The target is the PX domain of rat sorting nexin-17.

Target sequence: MHFSIPETESRSGDSGGSTYVAYNIHVNGVLHCRVRYSQLLGLHEQLRKEYGANVLPAFPPKKLFSLTPAEVEQRREQLEKYMQAVRQDPLLGSSETFNSFLRRAQQET

Starting antibody Fv: VH: QVQLVQSGAEVKKPGASVKVSCKAFGYTFTGNLIHWVRQAPGQGLEWVGWIFPEVDFIRYAQKFQGRVTMTRDTSISTAYMELSRLRSDDTAVYYCARLPTVLSSPDDSWGQGTMVTVSS VL: DIQMTQSPSSVSASVGDRVTIACQASQYTNNLLNWYQQRPGKAPQLLIYKASNLQSGVPSRFSGSGSGTDFTLTINSLQPEDFATYYCQQFGRYPFTFGGGTKLEIK

Co-folded model of the target and the binder:
Amino acid sequence: MHFSIPETESRSGDSGGSTYVAYNIHVNGVLHCRVRYSQLLGLHEQLRKEYGANVLPAFPPKKLFSLTPAEVEQRREQLEKYMQAVRQDPLLGSSETFNSFLRRAQQET
Amino acid sequence: QVQLVQSGAEVKKPGASVKVSCKAFGYTFTGNLIHWVRQAPGQGLEWVGWIFPEVDFIRYAQKFQGRVTMTRDTSISTAYMELSRLRSDDTAVYYCARLPTVLSSPDDSWGQGTMVTVSS
Amino acid sequence: DIQMTQSPSSVSASVGDRVTIACQASQYTNNLLNWYQQRPGKAPQLLIYKASNLQSGVPSRFSGSGSGTDFTLTINSLQPEDFATYYCQQFGRYPFTFGGGTKLEIK
Repeated sequence: MHFSIPETESRSGDSGGSTYVAYNIHVNGVLHCRVRYSQLLGLHEQLRKEYGANVLPAFPPKKLFSLTPAEVEQRREQLEKYMQAVRQDPLLGSSETFNSFLRRAQQET
Repeated sequence: QVQLVQSGAEVKKPGASVKVSCKAFGYTFTGNLIHWVRQAPGQGLEWVGWIFPEVDFIRYAQKFQGRVTMTRDTSISTAYMELSRLRSDDTAVYYCARLPTVLSSPDDSWGQGTMVTVSS
Repeated sequence: DIQMTQSPSSVSASVGDRVTIACQASQYTNNLLNWYQQRPGKAPQLLIYKASNLQSGVPSRFSGSGSGTDFTLTINSLQPEDFATYYCQQFGRYPFTFGGGTKLEIK
């Protein structure tokens, strides 16, 4: 199973609120789910609590303001590497936390 | 066919370093972990660590932390394990392996092993 | 580190026998445990992944079971090619430790 995040999209919130960046996660070249940074940060924080910070790959830092297109592209690349590393780690990739995240994200997409 | 081919046997003195190579054939090198496992003569298996070549992400068993370095060269599909400050109890056959993960489908593949002998 | 205790350390058996090999973890592994076969002078080969899942191409006379900390590899109707050393390995916690091995010898 090969993860990639080949593209991002601007999307509107469910209530017609502000826009956000969605990161389109593909599995073996097929779109699996669309997630935003805060959802991936939630996954990271839960894994960090369960396994310790020194077990986790680096996660891109939170920003207070909207990202430029170049910053979005840099974050996309960092999130792609993160997801690939977590998936390939025999421990982290086997975790219920990671697999339940993927299942919920697919259902909500 | 998947194949992992390791460098030849090494004889080292205590305090030296050794670097073992593992060249991959027949699969996408960057998309798979390479594990390193050793086996002292007449003894069981011991996990040393793994490297994920795509992003140069690495995990070492704590016992080897500070003495082992795992690297890769993706242009020649080759992983390396270097062990420094060698001592006699590092004498072992060192294997590289592609092992399946929870979500992986490929069969396991092992190198032929590299004997490293540490003696004065 | 999780200690993996295999028993017995060796067993003598005849072709056609049923053999059971035990592996006990010092802590829960969440069933993240593999079984390997190693013939003399050869690299190990995977038999069972995640406690009970038979690897492709492995004969159905091999099976794995267990839960919690206690795991079992069973070989039904031993064949001549099954005389080897068997290892369990947990990957529920770093480092990924192996059992001490069980040598299966011809009687």

All structures and binding outcomes described here are computed predictions rather than measurements.

## Mutant 1

The first mutant swaps H:Val102 to Thr and L:Arg93 to Val (H: and L: mark the binder's heavy and light chains, each numbered sequentially; target residues have no prefix). In the starting design, the initial reference, H:Val102 rests on Ser94 and L:Arg93 grazes Leu91. The change does not appreciably alter predicted affinity, so the reference stays. The threonine only brushes Arg87 and the new valine has no stable partner, suggesting that the old contacts contribute little.

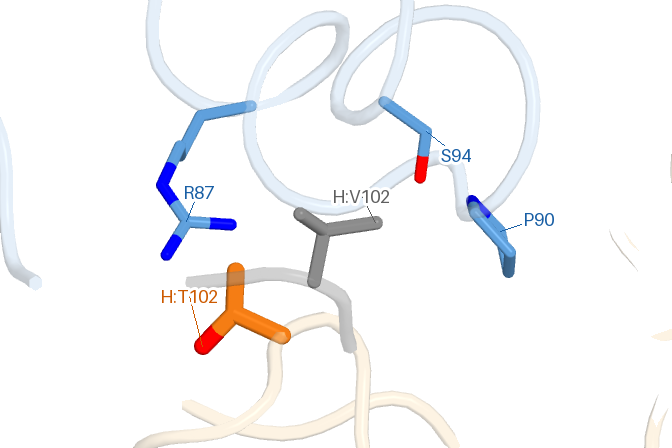
H:Val102 to Thr, with the old side chain gray, the new one orange and target residues Arg87, Pro90 and Ser94 blue. The close-ups each come from a single predicted structure, whose polar contacts are dashed; the text goes by what most predictions agree on, which may be fewer bonds.

## Mutant 2

The swaps are H:Leu103 to Tyr and H:Ser104 to Glu. The leucine skims Met1 and Arg87, while the serine makes no lasting contact. Afterwards, the binder is predicted to hold the target about as tightly as the reference does, and neither swap is kept. The tyrosine lies against Met1, Arg87, Gly93 and Phe98 and hydrogen-bonds to Asn99 and the Gly93 backbone; the glutamate forms a salt bridge with Arg87. The cost of desolvating polar groups may offset these additions.

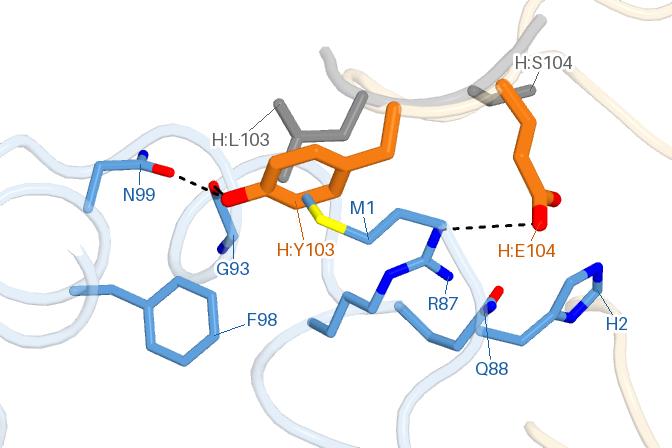
H:Leu103 to Tyr and H:Ser104 to Glu, with Met1, Arg87, Gly93, Phe98 and Asn99.

## Mutant 3

H:Gly31 to Ser alters a residue in faint contact with Gln88, and H:Ile58 to Ala one with no regular partner. This variant's predicted affinity is higher, and it becomes the reference. The serine's backbone hydrogen-bonds to Gln88, perhaps because replacing glycine steadies the loop, although either swap could be responsible for the gain.

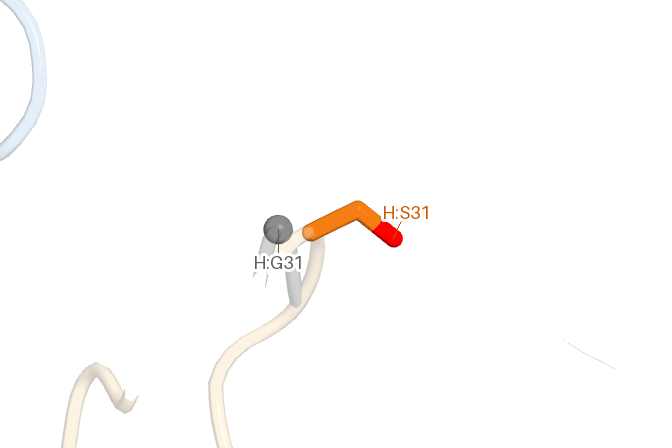
H:Gly31 to Ser, with no target residue near enough to draw.

## Mutant 4

H:Val55 to Glu and L:Leu32 to Asn replace a valine lying against Lys81 and a leucine covering Leu91 and Ser94. Introducing them brings a steep decline in predicted binding, and both are discarded. The glutamate still meets Lys81, without a salt bridge, and the asparagine hydrogen-bonds to Ser94. Elsewhere, H:Phe57 leaves Pro57. Polar groups probably substitute poorly for nonpolar packing at one or both sites.

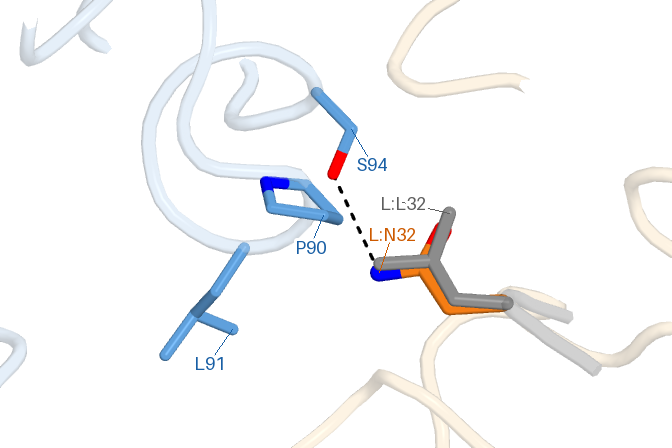
L:Leu32 to Asn, with Pro90, Leu91 and Ser94.

## Mutant 5

The swaps are H:Phe57 to Tyr, against Pro57 and Ala85, and H:Val102 to Tyr, against Ser94. They leave modelled affinity essentially unaltered and are not retained. H:Tyr57 keeps the same partners and H:Tyr102 adds Gly93, while H:Arg59 loses its hold on Val55. Both sites appear to have room for tyrosine.

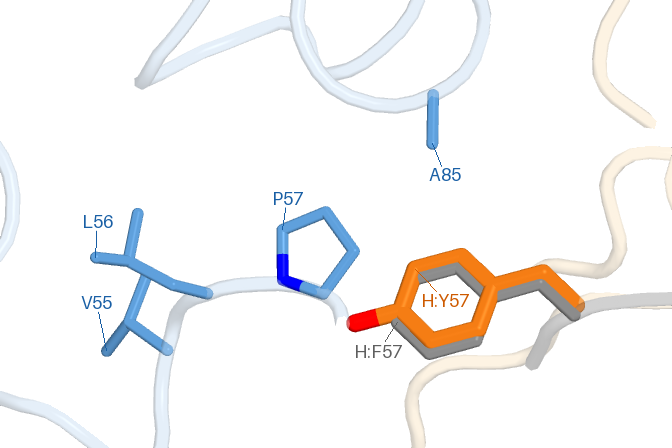
H:Phe57 to Tyr, with Val55, Leu56, Pro57 and Ala85.

## Mutant 6

This mutant combines H:Leu33 to Thr with H:Phe52 to Leu. The original leucine sits on Gln88 and Pro90, and the phenylalanine spans Gln84, Ala85 and Gln88. The binder is now expected to hold the target more loosely, so the reference stands. The threonine trades its packing for a hydrogen bond to the Gln88 backbone, and H:Leu52 misses Gln84. Reduced coverage of this helix is a likely cause.

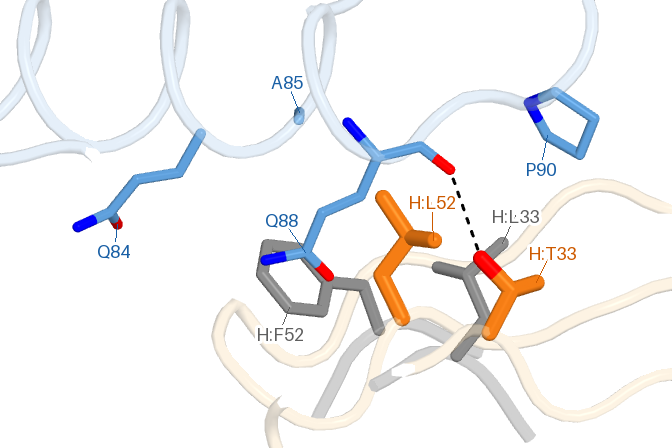
H:Phe52 to Leu and H:Leu33 to Thr, with Gln84, Ala85, Gln88 and Pro90.

## Mutant 7

H:Glu54 to Leu accompanies L:Thr29 to Ile. The glutamate just reaches His2 and Gln84; the threonine has no consistent contact. Computed affinity is slightly higher, and both swaps enter the reference. The leucine settles against Gln84, while the isoleucine stays uninvolved. Better packing or removal of the charge could explain the small gain, though neither swap is tested alone.

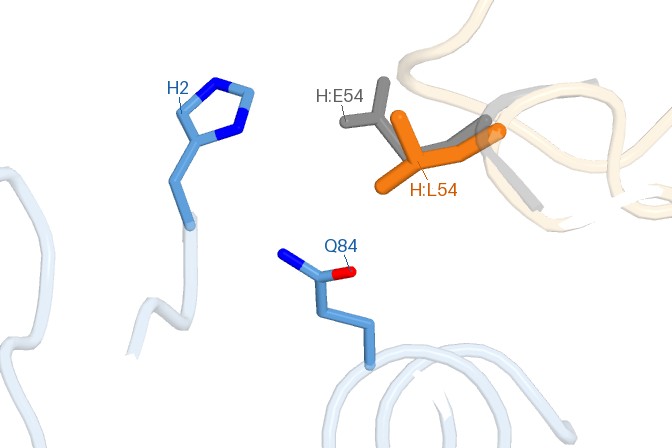
H:Glu54 to Leu, with His2 and Gln84.

## Mutant 8

H:Leu33 to Asp changes the residue over Gln88 and Pro90, and H:Val55 to Ile the one beside Lys81. The result is a large drop in predicted binding, and the pair is rejected. No reliable bound arrangement emerges, so new contacts cannot be assigned. A charge beside the nonpolar Pro90 ring seems a likelier cause than the conservative isoleucine.

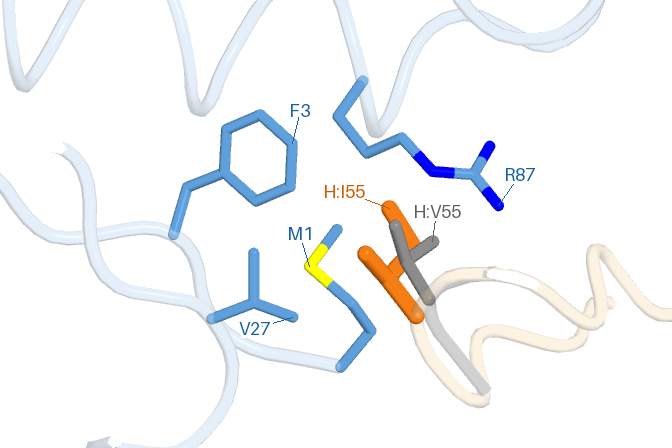
H:Val55 to Ile, with the old binder overlaid on the new pose and Met1, Phe3, Val27 and Arg87 drawn.

## Mutant 9

H:Leu33 to Asn is paired with H:Leu103 to Asp. The first leucine covers Gln88 and Pro90; the second has no dependable contact in this reference. The change greatly decreases predicted affinity and is dropped. The asparagine retains Gln88 and hydrogen-bonds to its backbone but loses Pro90. The aspartate bonds to the Met1 backbone and forms a salt bridge with Arg87. These polar gains apparently cannot replace leucine on the proline.

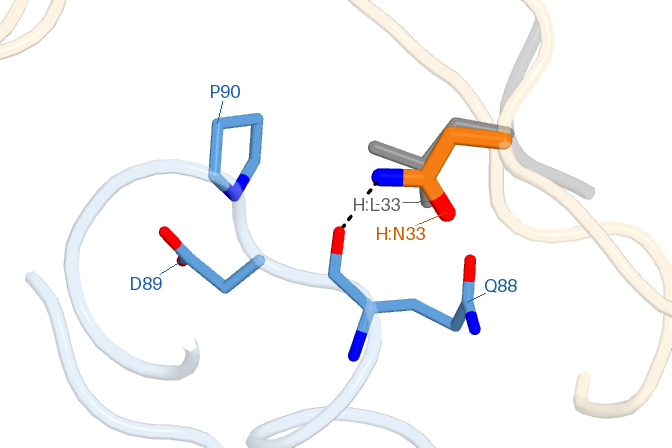
H:Leu33 to Asn, with Gln88, Asp89 and Pro90.

## Mutant 10

H:Thr28 to Ser affects a residue without a stable partner, while H:Leu54 to Glu reverts the one resting on Gln84. Afterwards, the modelled hold on the target is looser, and the reference remains. The glutamate hydrogen-bonds to His2 instead, while H:Val55 loses Lys81 and H:Phe57 loses Pro57. Together with mutant 7, this suggests that glutamate suits the position poorly.

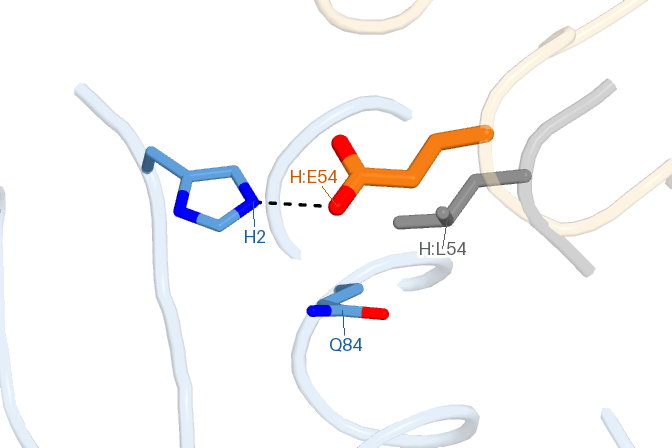
H:Leu54 to Glu, with His2 and Gln84.

## Mutant 11

The swaps are H:Leu54 to Gln, at Gln84, and L:Phe91 to Leu, at Pro90. Predicted affinity seems the same as that of the reference, which is retained. The glutamine makes only glancing contact with His2 and Gln84, and L:Leu91 still lies on Pro90. Lack of negative charge may therefore matter more than packing at H:54, and leucine appears large enough at L:91.

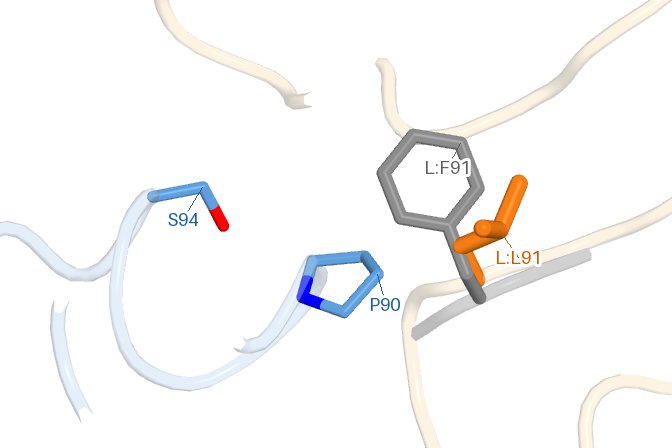
L:Phe91 to Leu, with Pro90 and Ser94.

## Mutant 12

H:Ser105 to Leu and L:Arg93 to Gly replace a serine with no persistent contact and an arginine grazing Leu91. Introducing them improves predicted binding, making this mutant the reference. The leucine finds no steady partner either, and the glycine likewise only grazes Leu91, so the contacts do not explain the gain.

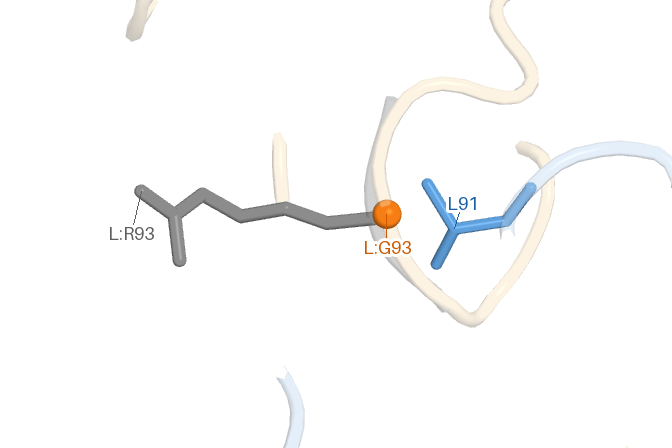
L:Arg93 to Gly, with Leu91.

## Mutant 13

H:Ser31 to Pro comes with H:Leu103 to Thr. In the current reference, the serine lightly touches Gln88 and the leucine leans on Arg87. The change makes little difference to computed affinity and is not carried forward. The proline meets His2 and makes a backbone hydrogen bond to Gln88. The threonine scarcely reaches Arg87, but H:Val102 now contacts Arg87 and Gly93, possibly compensating.

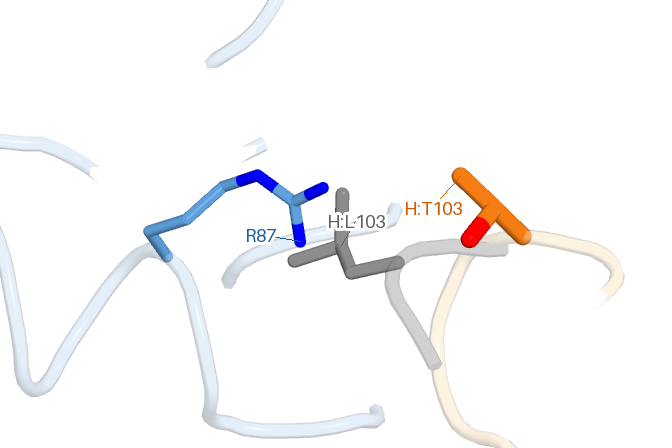
H:Leu103 to Thr beside Arg87, with the old binder overlaid on the new pose.

## Mutant 14

L:Gly93 to Phe enlarges a residue at the edge of Leu91, and L:Phe96 to Tyr adds a hydroxyl to a ring pressed against Pro90 and Leu91. The binder is predicted to hold the target far more loosely, and both swaps are discarded. The complex cannot be modelled with confidence. Crowding at L:93 or burial of the hydroxyl could be responsible.

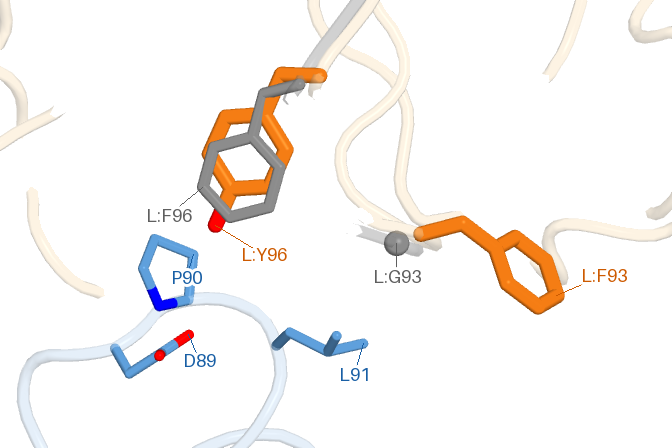
L:Phe96 to Tyr and L:Gly93 to Phe, with Asp89, Pro90 and Leu91.

## Mutant 15

H:Val55 to Ala and L:Phe91 to Ala shorten the side chains on Lys81 and Pro90, respectively. This variant's expected affinity is lower, leaving the reference in place. H:Ala55 still contacts Lys81, whereas L:Ala91 hardly reaches Pro90 and Leu91. Since leucine is tolerated at L:91, lost nonpolar bulk is a plausible cause, though the heavy-chain swap may contribute.

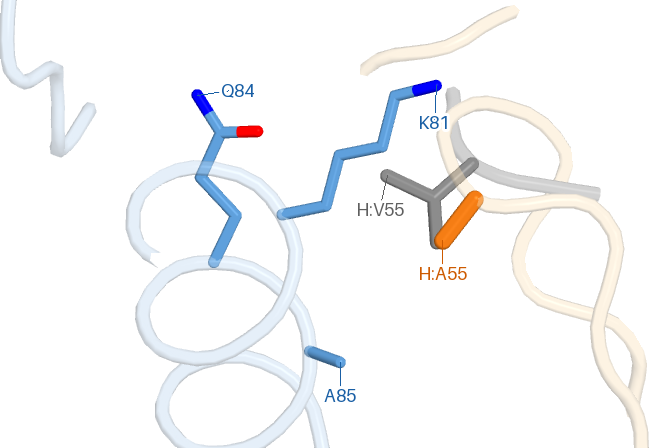
H:Val55 to Ala, with Lys81, Gln84 and Ala85.

## Mutant 16

H:Phe52 to Leu replaces the ring across Gln84, Ala85 and Gln88, and L:Phe96 to Leu the ring on Pro90 and Leu91. Together they bring a decline in modelled binding, and neither is kept. H:Leu52 again misses Gln84, and L:Leu96 makes no sustained contact. Leucine probably lacks the reach of phenylalanine at one or both sites.

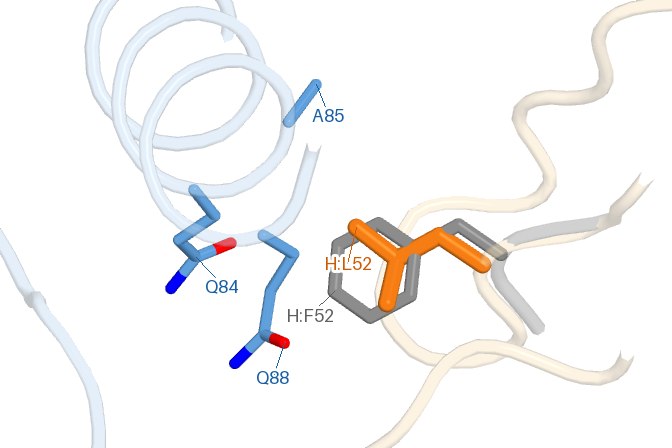
H:Phe52 to Leu, with Gln84, Ala85 and Gln88.

## Mutant 17

The swaps are H:Leu33 to Asp, over Gln88 and Pro90, and L:Leu32 to Phe, beside Ser94. They sharply decrease predicted affinity and are rejected. As in mutant 8, the binder's placement is uncertain. The shared aspartate is the likeliest cause, although an effect of the phenylalanine cannot be excluded.

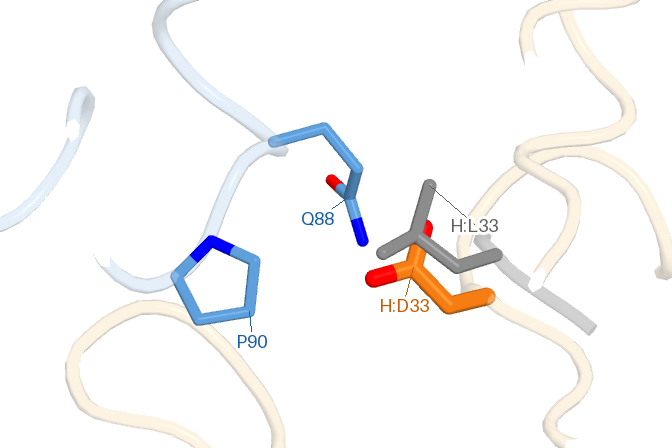
H:Leu33 to Asp, with Gln88 and Pro90.

## The resulting design

The best design is mutant 12, predicted to bind far better than the starting Fv, with a confidently modelled interface. It carries H:Gly31 to Ser, H:Glu54 to Leu, H:Ile58 to Ala, H:Ser105 to Leu, L:Thr29 to Ile and L:Arg93 to Gly.

Final sequence: VH: QVQLVQSGAEVKKPGASVKVSCKAFGYTFTSNLIHWVRQAPGQGLEWVGWIFPLVDFARYAQKFQGRVTMTRDTSISTAYMELSRLRSDDTAVYYCARLPTVLSLPDDSWGQGTMVTVSS VL: DIQMTQSPSSVSASVGDRVTIACQASQYINNLLNWYQQRPGKAPQLLIYKASNLQSGVPSRFSGSGSGTDFTLTINSLQPEDFATYYCQQFGGYPFTFGGGTKLEIK

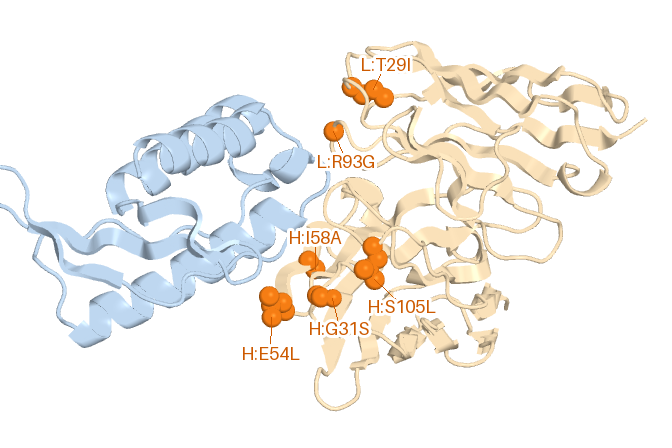
The final complex, with the target pale blue, the binder pale orange and side chains differing from the start as orange spheres.

The predictions favor a nonpolar enclosure around the target's Pro90 and Leu91, built from leucine at H:33, phenylalanine at L:96 and phenylalanine or leucine at L:91. Along the helix from Lys81 to Gln88, they favor phenylalanine at H:52, an uncharged residue at H:54, valine at H:55 and an aromatic ring at H:57. L:Leu32 covers Ser94. Three residues that are never varied also support the interface: H:Trp50 contacts Asp89, L:Tyr94 hydrogen-bonds to it, and H:Arg59 bonds to the backbone of Asn54 and Val55. Serine at H:31 and glycine at L:93 accompany gains, although paired swaps leave individual credit uncertain.

The predictions disfavor polar or charged residues at H:33 above all. Glutamate at H:54 or H:55, asparagine at L:32, alanine at L:91, phenylalanine at L:93 and replacement of the rings at H:52 or L:96 also accompany losses. Extra hydrogen bonds and salt bridges around Arg87 bring no evident predicted benefit, so preserving the nonpolar packing around Pro90 appears to matter more.